Q: The target is a CopG family transcriptional regulator: MSPTPRSVRFEDAVLDKLAKFVMEHPGLSVSAAVNLLITEALRMEEHPGVLFRTGPSGRRAVVTGGPDVWEVIRAIRATRAAEPDATADEIVTMTAEYSGLPSHQVRAAIRYWSDYPDEIDTQIAAAEGAAQKAEERWRREQGLLAS

The starting minibinder is: LKELLPIILKAKDELYEIYQETKKELLKNLEEGSSEQVRKLVKAHKDVFEAYDKLFAAYLKVRKKVKEEEAQ

Predicted structure:
């Protein structure tokens, strides 16, 4: 079923900021922008230490003052693969060292991923696909020049 | 070997700043930049991502070797 329309009165200052946001995000309707921004604000209430920014591949969750959440999760997975006998606390400590973040912010990224794993896993897959394509191009160029 | 860890982390910090700059420039150019400028910035951003990834892999290798030496 389609959602029921709702009437909301916005103050002029809010409408000005919303218009700027929509202009800066081509292809985003006003309705989609409102839903996006309210969703993000509500998620930030549930996940202190996480905020949202626009990146090259769209909106993404970010650890405040630090990397994107998907980058932290990717680092955790790499650390677990490299250290199969490490405890959960040791994995967090090693990831925090590399990321330059306090351990509680690494844990905030983990808690966000726990609630929204599909979002984060999709971002990881997209980033890995782009890196693989760039590497394949580089290897073709090196193979040609070496021959 | 243990002395390499802070060197790697310092290099990572410097590369992270470059990564953030390429991200900022890309966002700035998404609305106003030419298609060619955007494409160049996407490539630069991805190249910096790959370098950052390689530093993390190096960190893990060195940290594992340090842990092995301390266990002996």
């Amino acid at each position: 079923m389609s959602p029921t329309p709702r009437s909301v009165r916005f103050e002029d200052a809010v409408l000005d900021k919303l218009a700027k946001f929509v202009m800066e995000h081509p292809g985003l309707s006003v309705s989609a922008a409102v839903n996006l921004l309210i969703t993000e604000a509500l998620r930030m209430e549930e996940h202190p230490g996480v905020l949202f920014r626009t990146g090259p591949s769209g909106r993404r969750a970010v650890v405040t003052g630090g990397p994107d959440v998907w980058e932290v999760i990717r680092a955790i997975r790499a650390t677990r693969a490299a250290e199969p006998d490490a405890t959960a606390d040791e994995i967090v400590t090693m990831t925090a060292e590399y990321s330059g973040l306090p351990s509680h912010q690494v844990r905030a990224a983990i808690r966000y991923w726990s609630d929204y794993p599909d979002e984060i896993d999709t971002q990881i897959a997209a980033a890995e696909g782009a890196a693989q394509k760039a590497e394949e191009r580089w290897r073709r160029e090196q193979g040609l020049l070496a021959s | 070997l243990k002395e390499l860890l802070p060197i790697i982390l310092k290099a990572k910090d410097e590369l992270y700043e470059i990564y953030q700059e390429t991200k900022k420039e890309l966002l700035k150019n998404l609305e106003e930049g030419s298609s060619e400028q955007v494409r160049k910035l996407v490539k630069a951003h991805k190249d910096v991502f790959e370098a950052y990834d390689k530093l993390f892999a190096a960190y893990l290798k060195v940290r594992k070797k340090v842990k092995e030496e301390e266990a002996q």

A: Nothing here comes from an assay; all structures and effects on binding are a model's predictions.

Q: Does swapping the binder's Y to W at position 19 and K to S at position 23 improve binding?

A: No, a regression is predicted, so the start remains the baseline. Both swaps lie in helix 1, but neither design has a reliable placement on the target to explain the result.

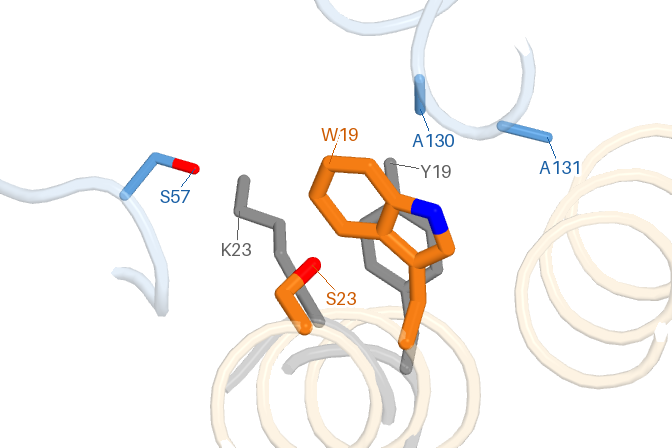
Swaps at positions 19 and 23, old binder overlaid on the new pose, with old side chains gray, new ones orange and target S57, A130 and A131 blue. Each close-up shows one of several predicted models, with close polar atoms joined by dashes; only those that persist from model to model count as bonds in the text.

Q: Do Y to E at position 19 and A to E at position 71 damage binding?

A: They do; predicted binding suffers. Each helix gains an acid, and the pose remains too uncertain to interpret.

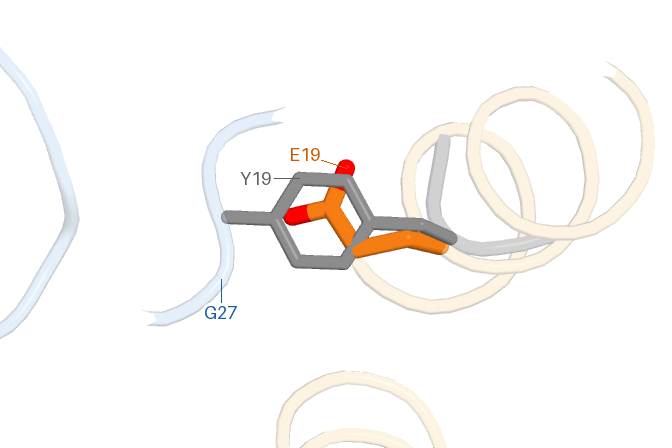
Y to E at position 19, old binder overlaid, with target G27.

Q: Should I expect a boost from K to I at position 12 and Y to W at position 59?

A: No, expect a decline. This mutant also alters both helices and offers no trustworthy contacts to say why.

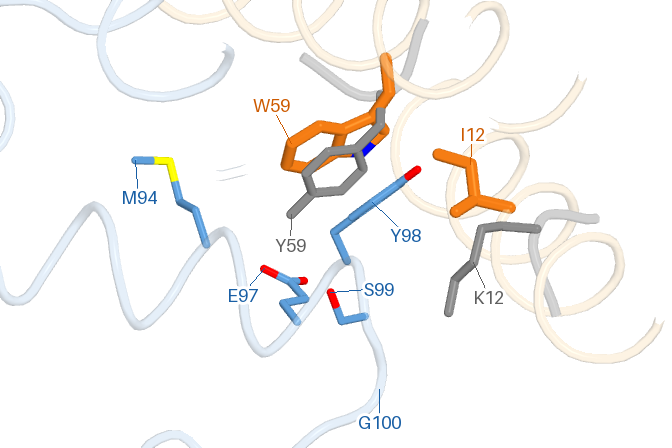
Swaps at positions 12 and 59, with target M94, E97 and Y98.

Q: Do L to E at position 30 and K to R at position 64 weaken or strengthen the association?

A: They strengthen it in the model, and a confident pose appears. In helix 2, R64 forms a salt bridge with target E83 and a hydrogen bond to the backbone of target A82, while E30 in helix 1 only grazes target P56. Arginine suits that acidic spot, though neither swap is tested alone. Both enter the baseline.

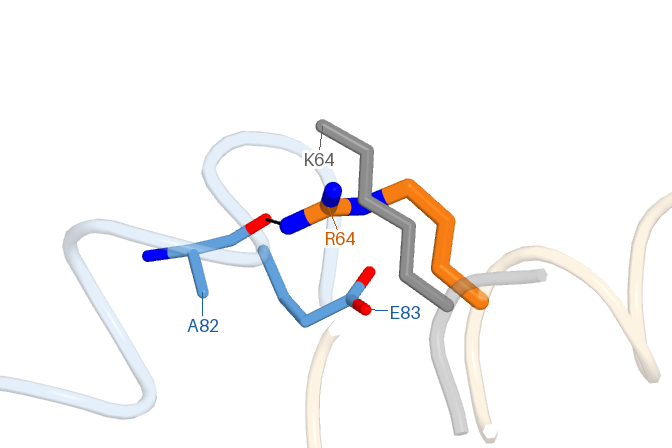
K to R at position 64, with target A82 and E83.

Q: Any penalty from K to V at position 46 and F to I at position 56?

A: None predicted, and no bonus, so the baseline stays. In helix 2, V46 rests against target A134 and E135, where lysine had no steady partner. I56 keeps target Y98 but loses A75 and A78, so gain and loss may cancel.

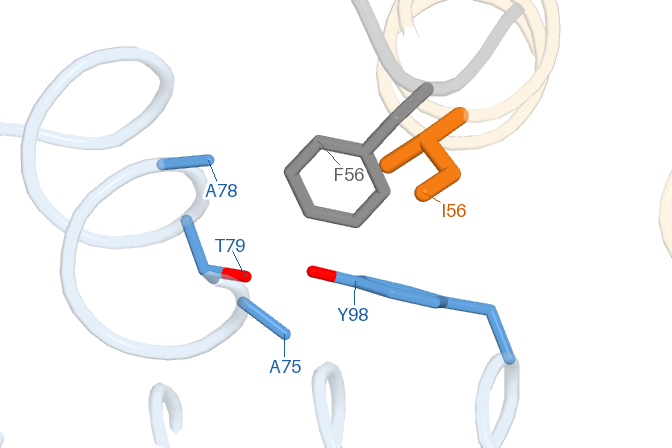
F to I at position 56, with target A75, A78 and Y98.

Q: Is Y to F at position 16 with K to I at position 46 an improvement?

A: No, a predicted regression. Y16 in helix 1 only skims target G66, P67 and E71, and binder K46 holds nothing steadily, yet the mutant's pose becomes uncertain. Those contacts don't explain it.

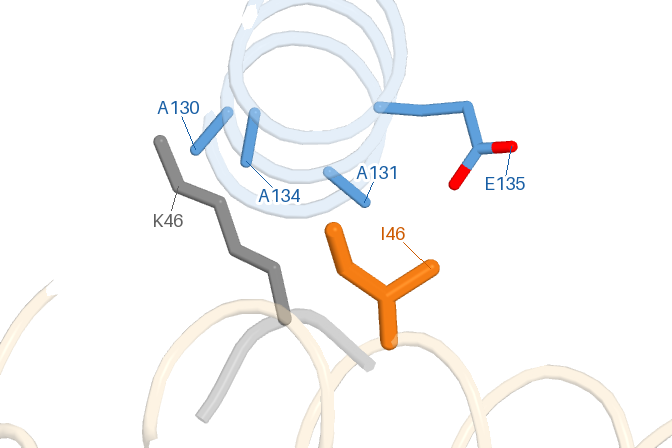
K to I at position 46, with target A131, A134 and E135.

Q: Assess whether F to R at position 56 damages binding.

A: It doesn't; predicted binding improves greatly, making this the baseline. Like phenylalanine, arginine lies against target A75, A78 and Y98, with a backbone hydrogen bond to Y98. Elsewhere, binder Y19, K23 and E36 gain contacts with target R74, E71 and W138 respectively, while others go, including binder D53's salt bridge to target R74. Arginine may favor a different seating, but its own contacts don't explain the gain.

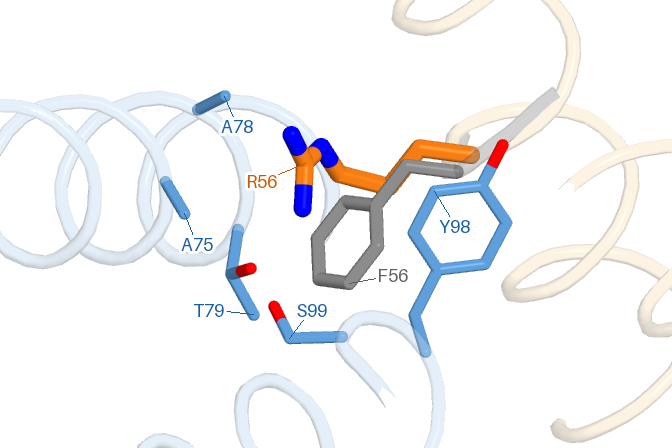
F to R at position 56, old binder overlaid, with target A75, A78 and Y98.

Q: Should I expect R to Y at position 39 to boost binding?

A: No, expect no change. This helix 2 position still covers target A134, E135 and W138 but loses its salt bridge to E135, suggesting that packing matters more than charge here.

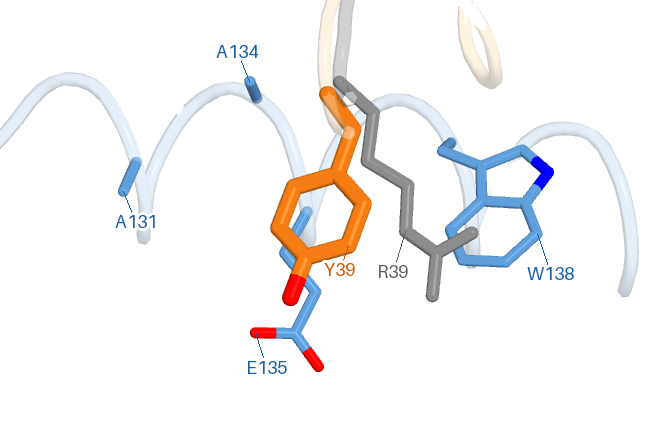
R to Y at position 39, with target A134, E135 and W138.

Q: Does L to I at position 27 weaken or strengthen the association?

A: Neither, by prediction. These similarly sized hydrophobic side chains both reach target P56 from helix 1.

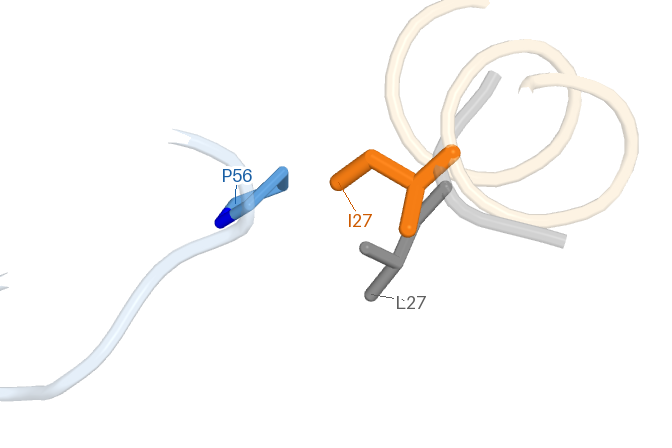
L to I at position 27, with target P56.

Q: Any penalty from R to G at position 56?

A: Yes, a computed penalty. The backbone hydrogen bond to target Y98 survives, but packing against target A75, A78 and Y98 disappears. This spot probably needs a substantial side chain, and glycine may also loosen the helix.

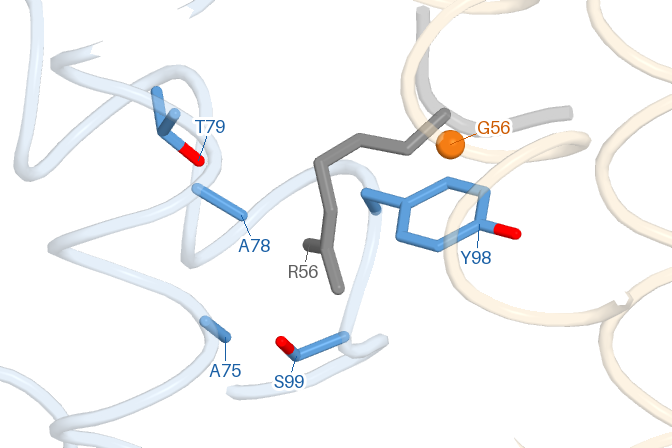
R to G at position 56, with target A75, A78 and Y98.

Q: Do K to R at position 23 and R to N at position 39 improve binding?

A: No, the model shows a regression. Binder K23 pairs with target D68 and E71, whereas R23 keeps only D68. The shorter N39 retains target W138 but gives up A134 and E135. Either loss could be responsible.

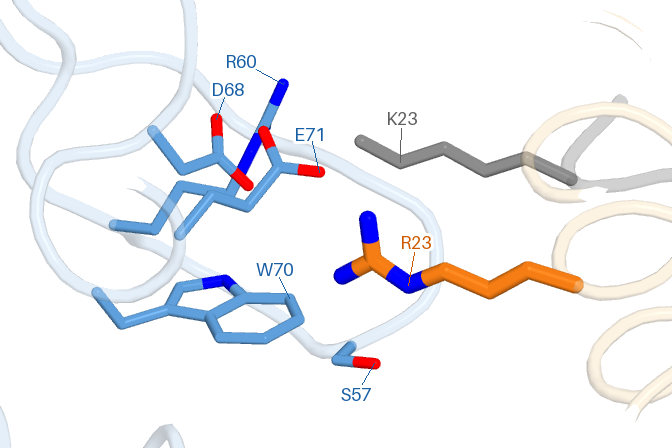
K to R at position 23, with target R60, D68 and E71.

Q: Assess whether L to R at position 9 with Y to L at position 19 damages binding.

A: It does; predicted binding suffers badly. In helix 1, position 9 trades packing against target Y98 for a hydrogen bond to the backbone of target E97. L19, lacking a hydroxyl, loses tyrosine's hydrogen bonds to target E71 and R74. The two effects can't be separated.

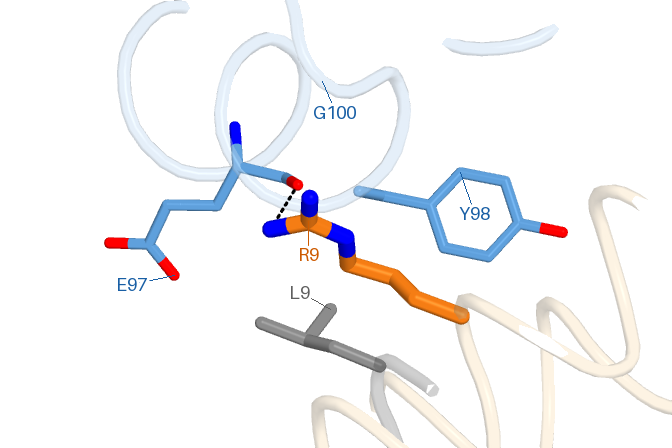
L to R at position 9, with target E97 and Y98.

Q: Should I expect a boost from R to F at position 39 and Y to D at position 52?

A: No, expect no change. F39 keeps the packing without the salt bridge, as tyrosine does. D52 in helix 2 preserves the contacts with target Y98 and adds a hydrogen bond to it, so a ring seems unnecessary there.

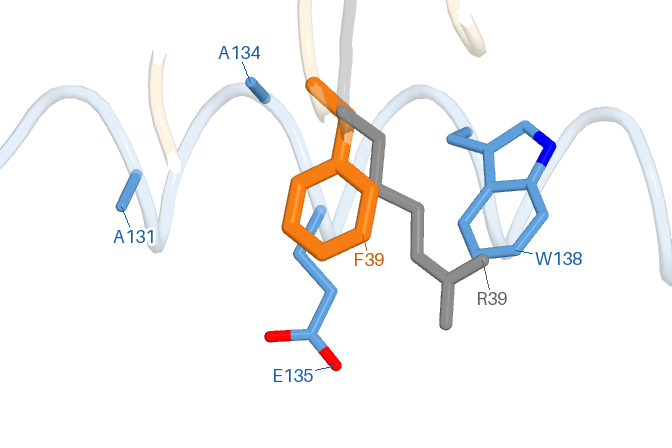
R to F at position 39, with target A134, E135 and W138.

Q: Do V to A at position 42 and F to T at position 49 weaken or strengthen the association?

A: They are predicted to strengthen it, and both join the baseline. Valine meets target A130, A131 and A134, alanine only A131, and threonine merely brushes target R74, where phenylalanine packed. Binder D53 regains its salt bridge with that arginine, and binder L55 reaches target Y98. Less bulk may let helix 2 settle better, though neither swap can take sole credit.

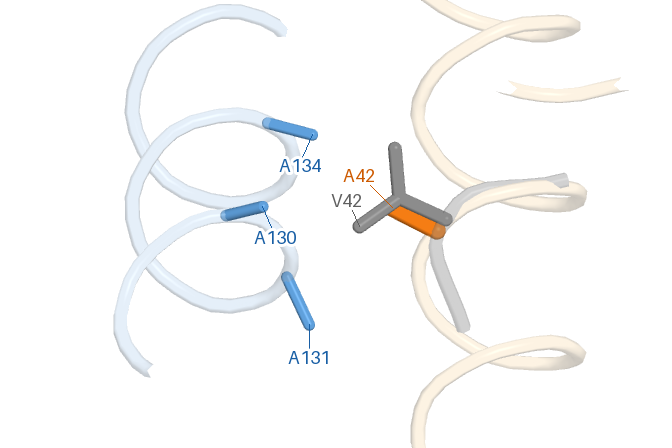
V to A at position 42, with target A130, A131 and A134.

Q: Any penalty from K to L at position 43?

A: None expected, and no bonus either. From helix 2, lysine hardly reaches target A131 and leucine only grazes A131 and E135, so little seems at stake.

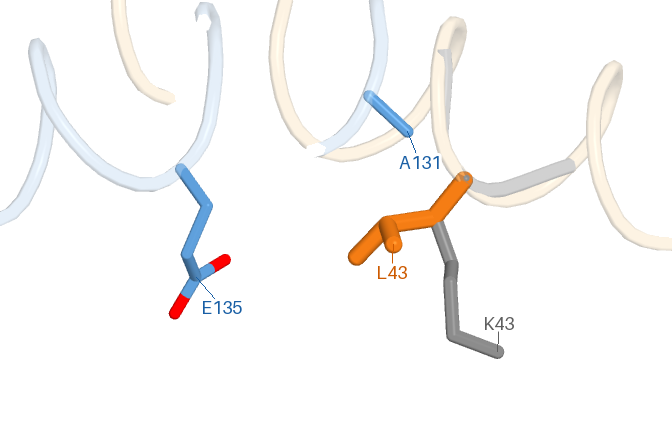
K to L at position 43, with target A131 and E135.

Q: Is L to Y at position 9 with K to R at position 12 an improvement?

A: No; modelled binding is neither better nor worse. Y9 loses leucine's packing against target Y98. R12 keeps lysine's hold on that residue and adds a hydrogen bond to the backbone of target E97, perhaps compensating.

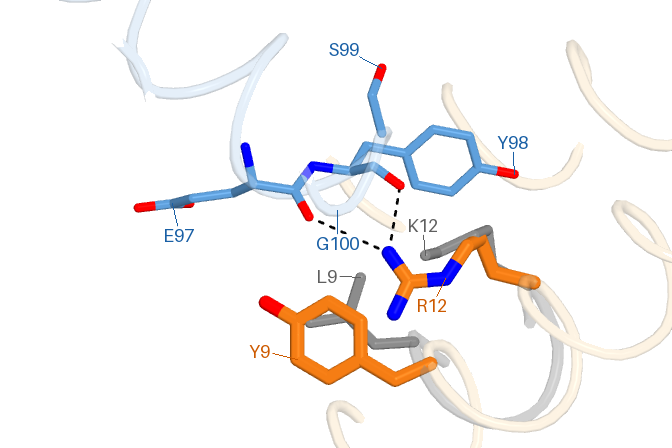
Swaps at positions 9 and 12, with target E97 and Y98.

Q: Does G to D at position 33 damage binding?

A: It does; computed binding suffers. Either residue only skims target R137, but binder S35 loses its hydrogen bond to target E141, and binder E36 and L55 lose packing against target W138 and Y98 respectively. This loop between the helices may need glycine's flexibility.

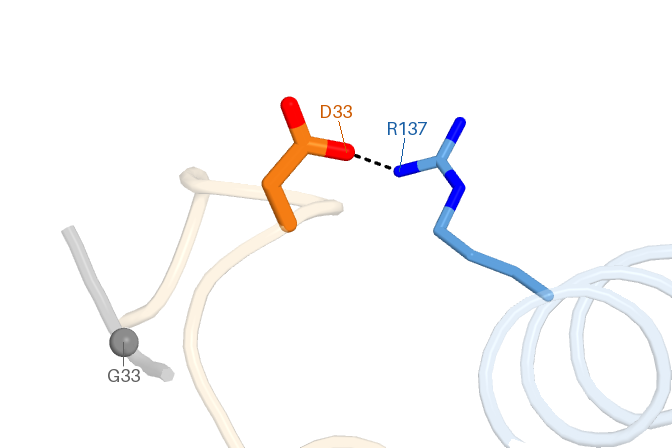
G to D at position 33, old binder overlaid, with target R137.

Q: Should I expect E to L at position 36 to boost binding?

A: No, expect no change. Early in helix 2, leucine still leans on target W138, and glutamate's hydrogen bond to it appears dispensable.

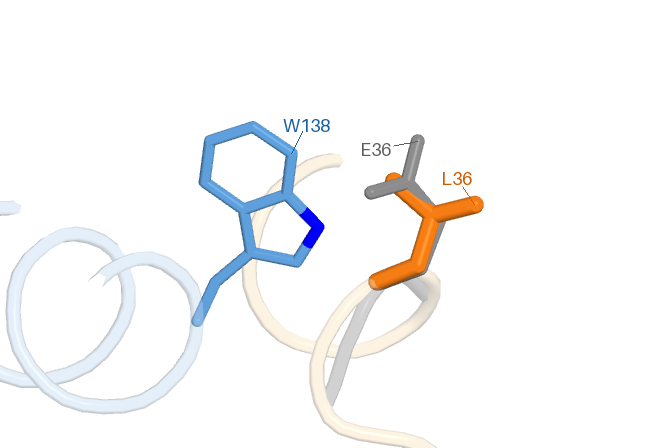
E to L at position 36, with target W138.

Q: Which design comes out best?

A: The one carrying L to E at position 30, V to A at position 42, F to T at position 49, F to R at position 56 and K to R at position 64. It is predicted to bind far better than the start: LKELLPIILKAKDELYEIYQETKKELLKNEEEGSSEQVRKLAKAHKDVTEAYDKLRAAYLKVRRKVKEEEAQ

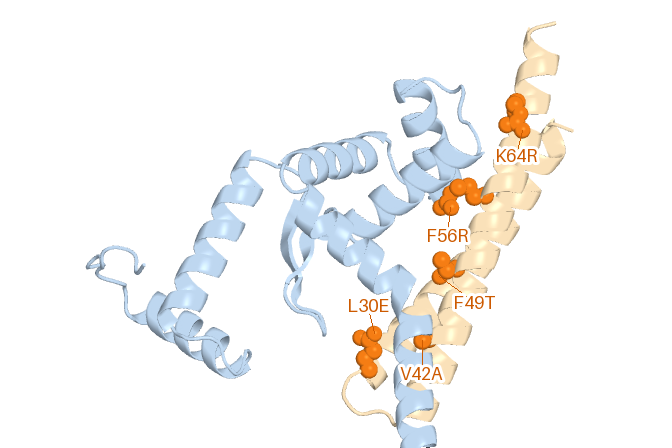
The final complex, target pale blue and binder pale orange, with side chains that differ from the start as orange spheres.

Q: What does this target want from a binder?

A: The predictions favor surrounding target Y98 with binder L9, K12, Y52, L55, R56 and Y59, and the clearest single preference is arginine at 56. Basic side chains meet the target's acids: binder K23 with target D68 and E71, binder R63 with target E97, and binder R64 with target E83. Binder Y19 adds a hydrogen bond to target E71, and binder L60 provides hydrophobic packing against target T79 and M94.

Near target W138, they favor a large side chain at binder position 39, charged or aromatic, and accept glutamate or leucine at 36. Smaller residues at 42 and 49 are favored together. They argue against glycine at 56, aspartate in place of the loop glycine at 33, and the paired swaps that remove binder Y19 or K23.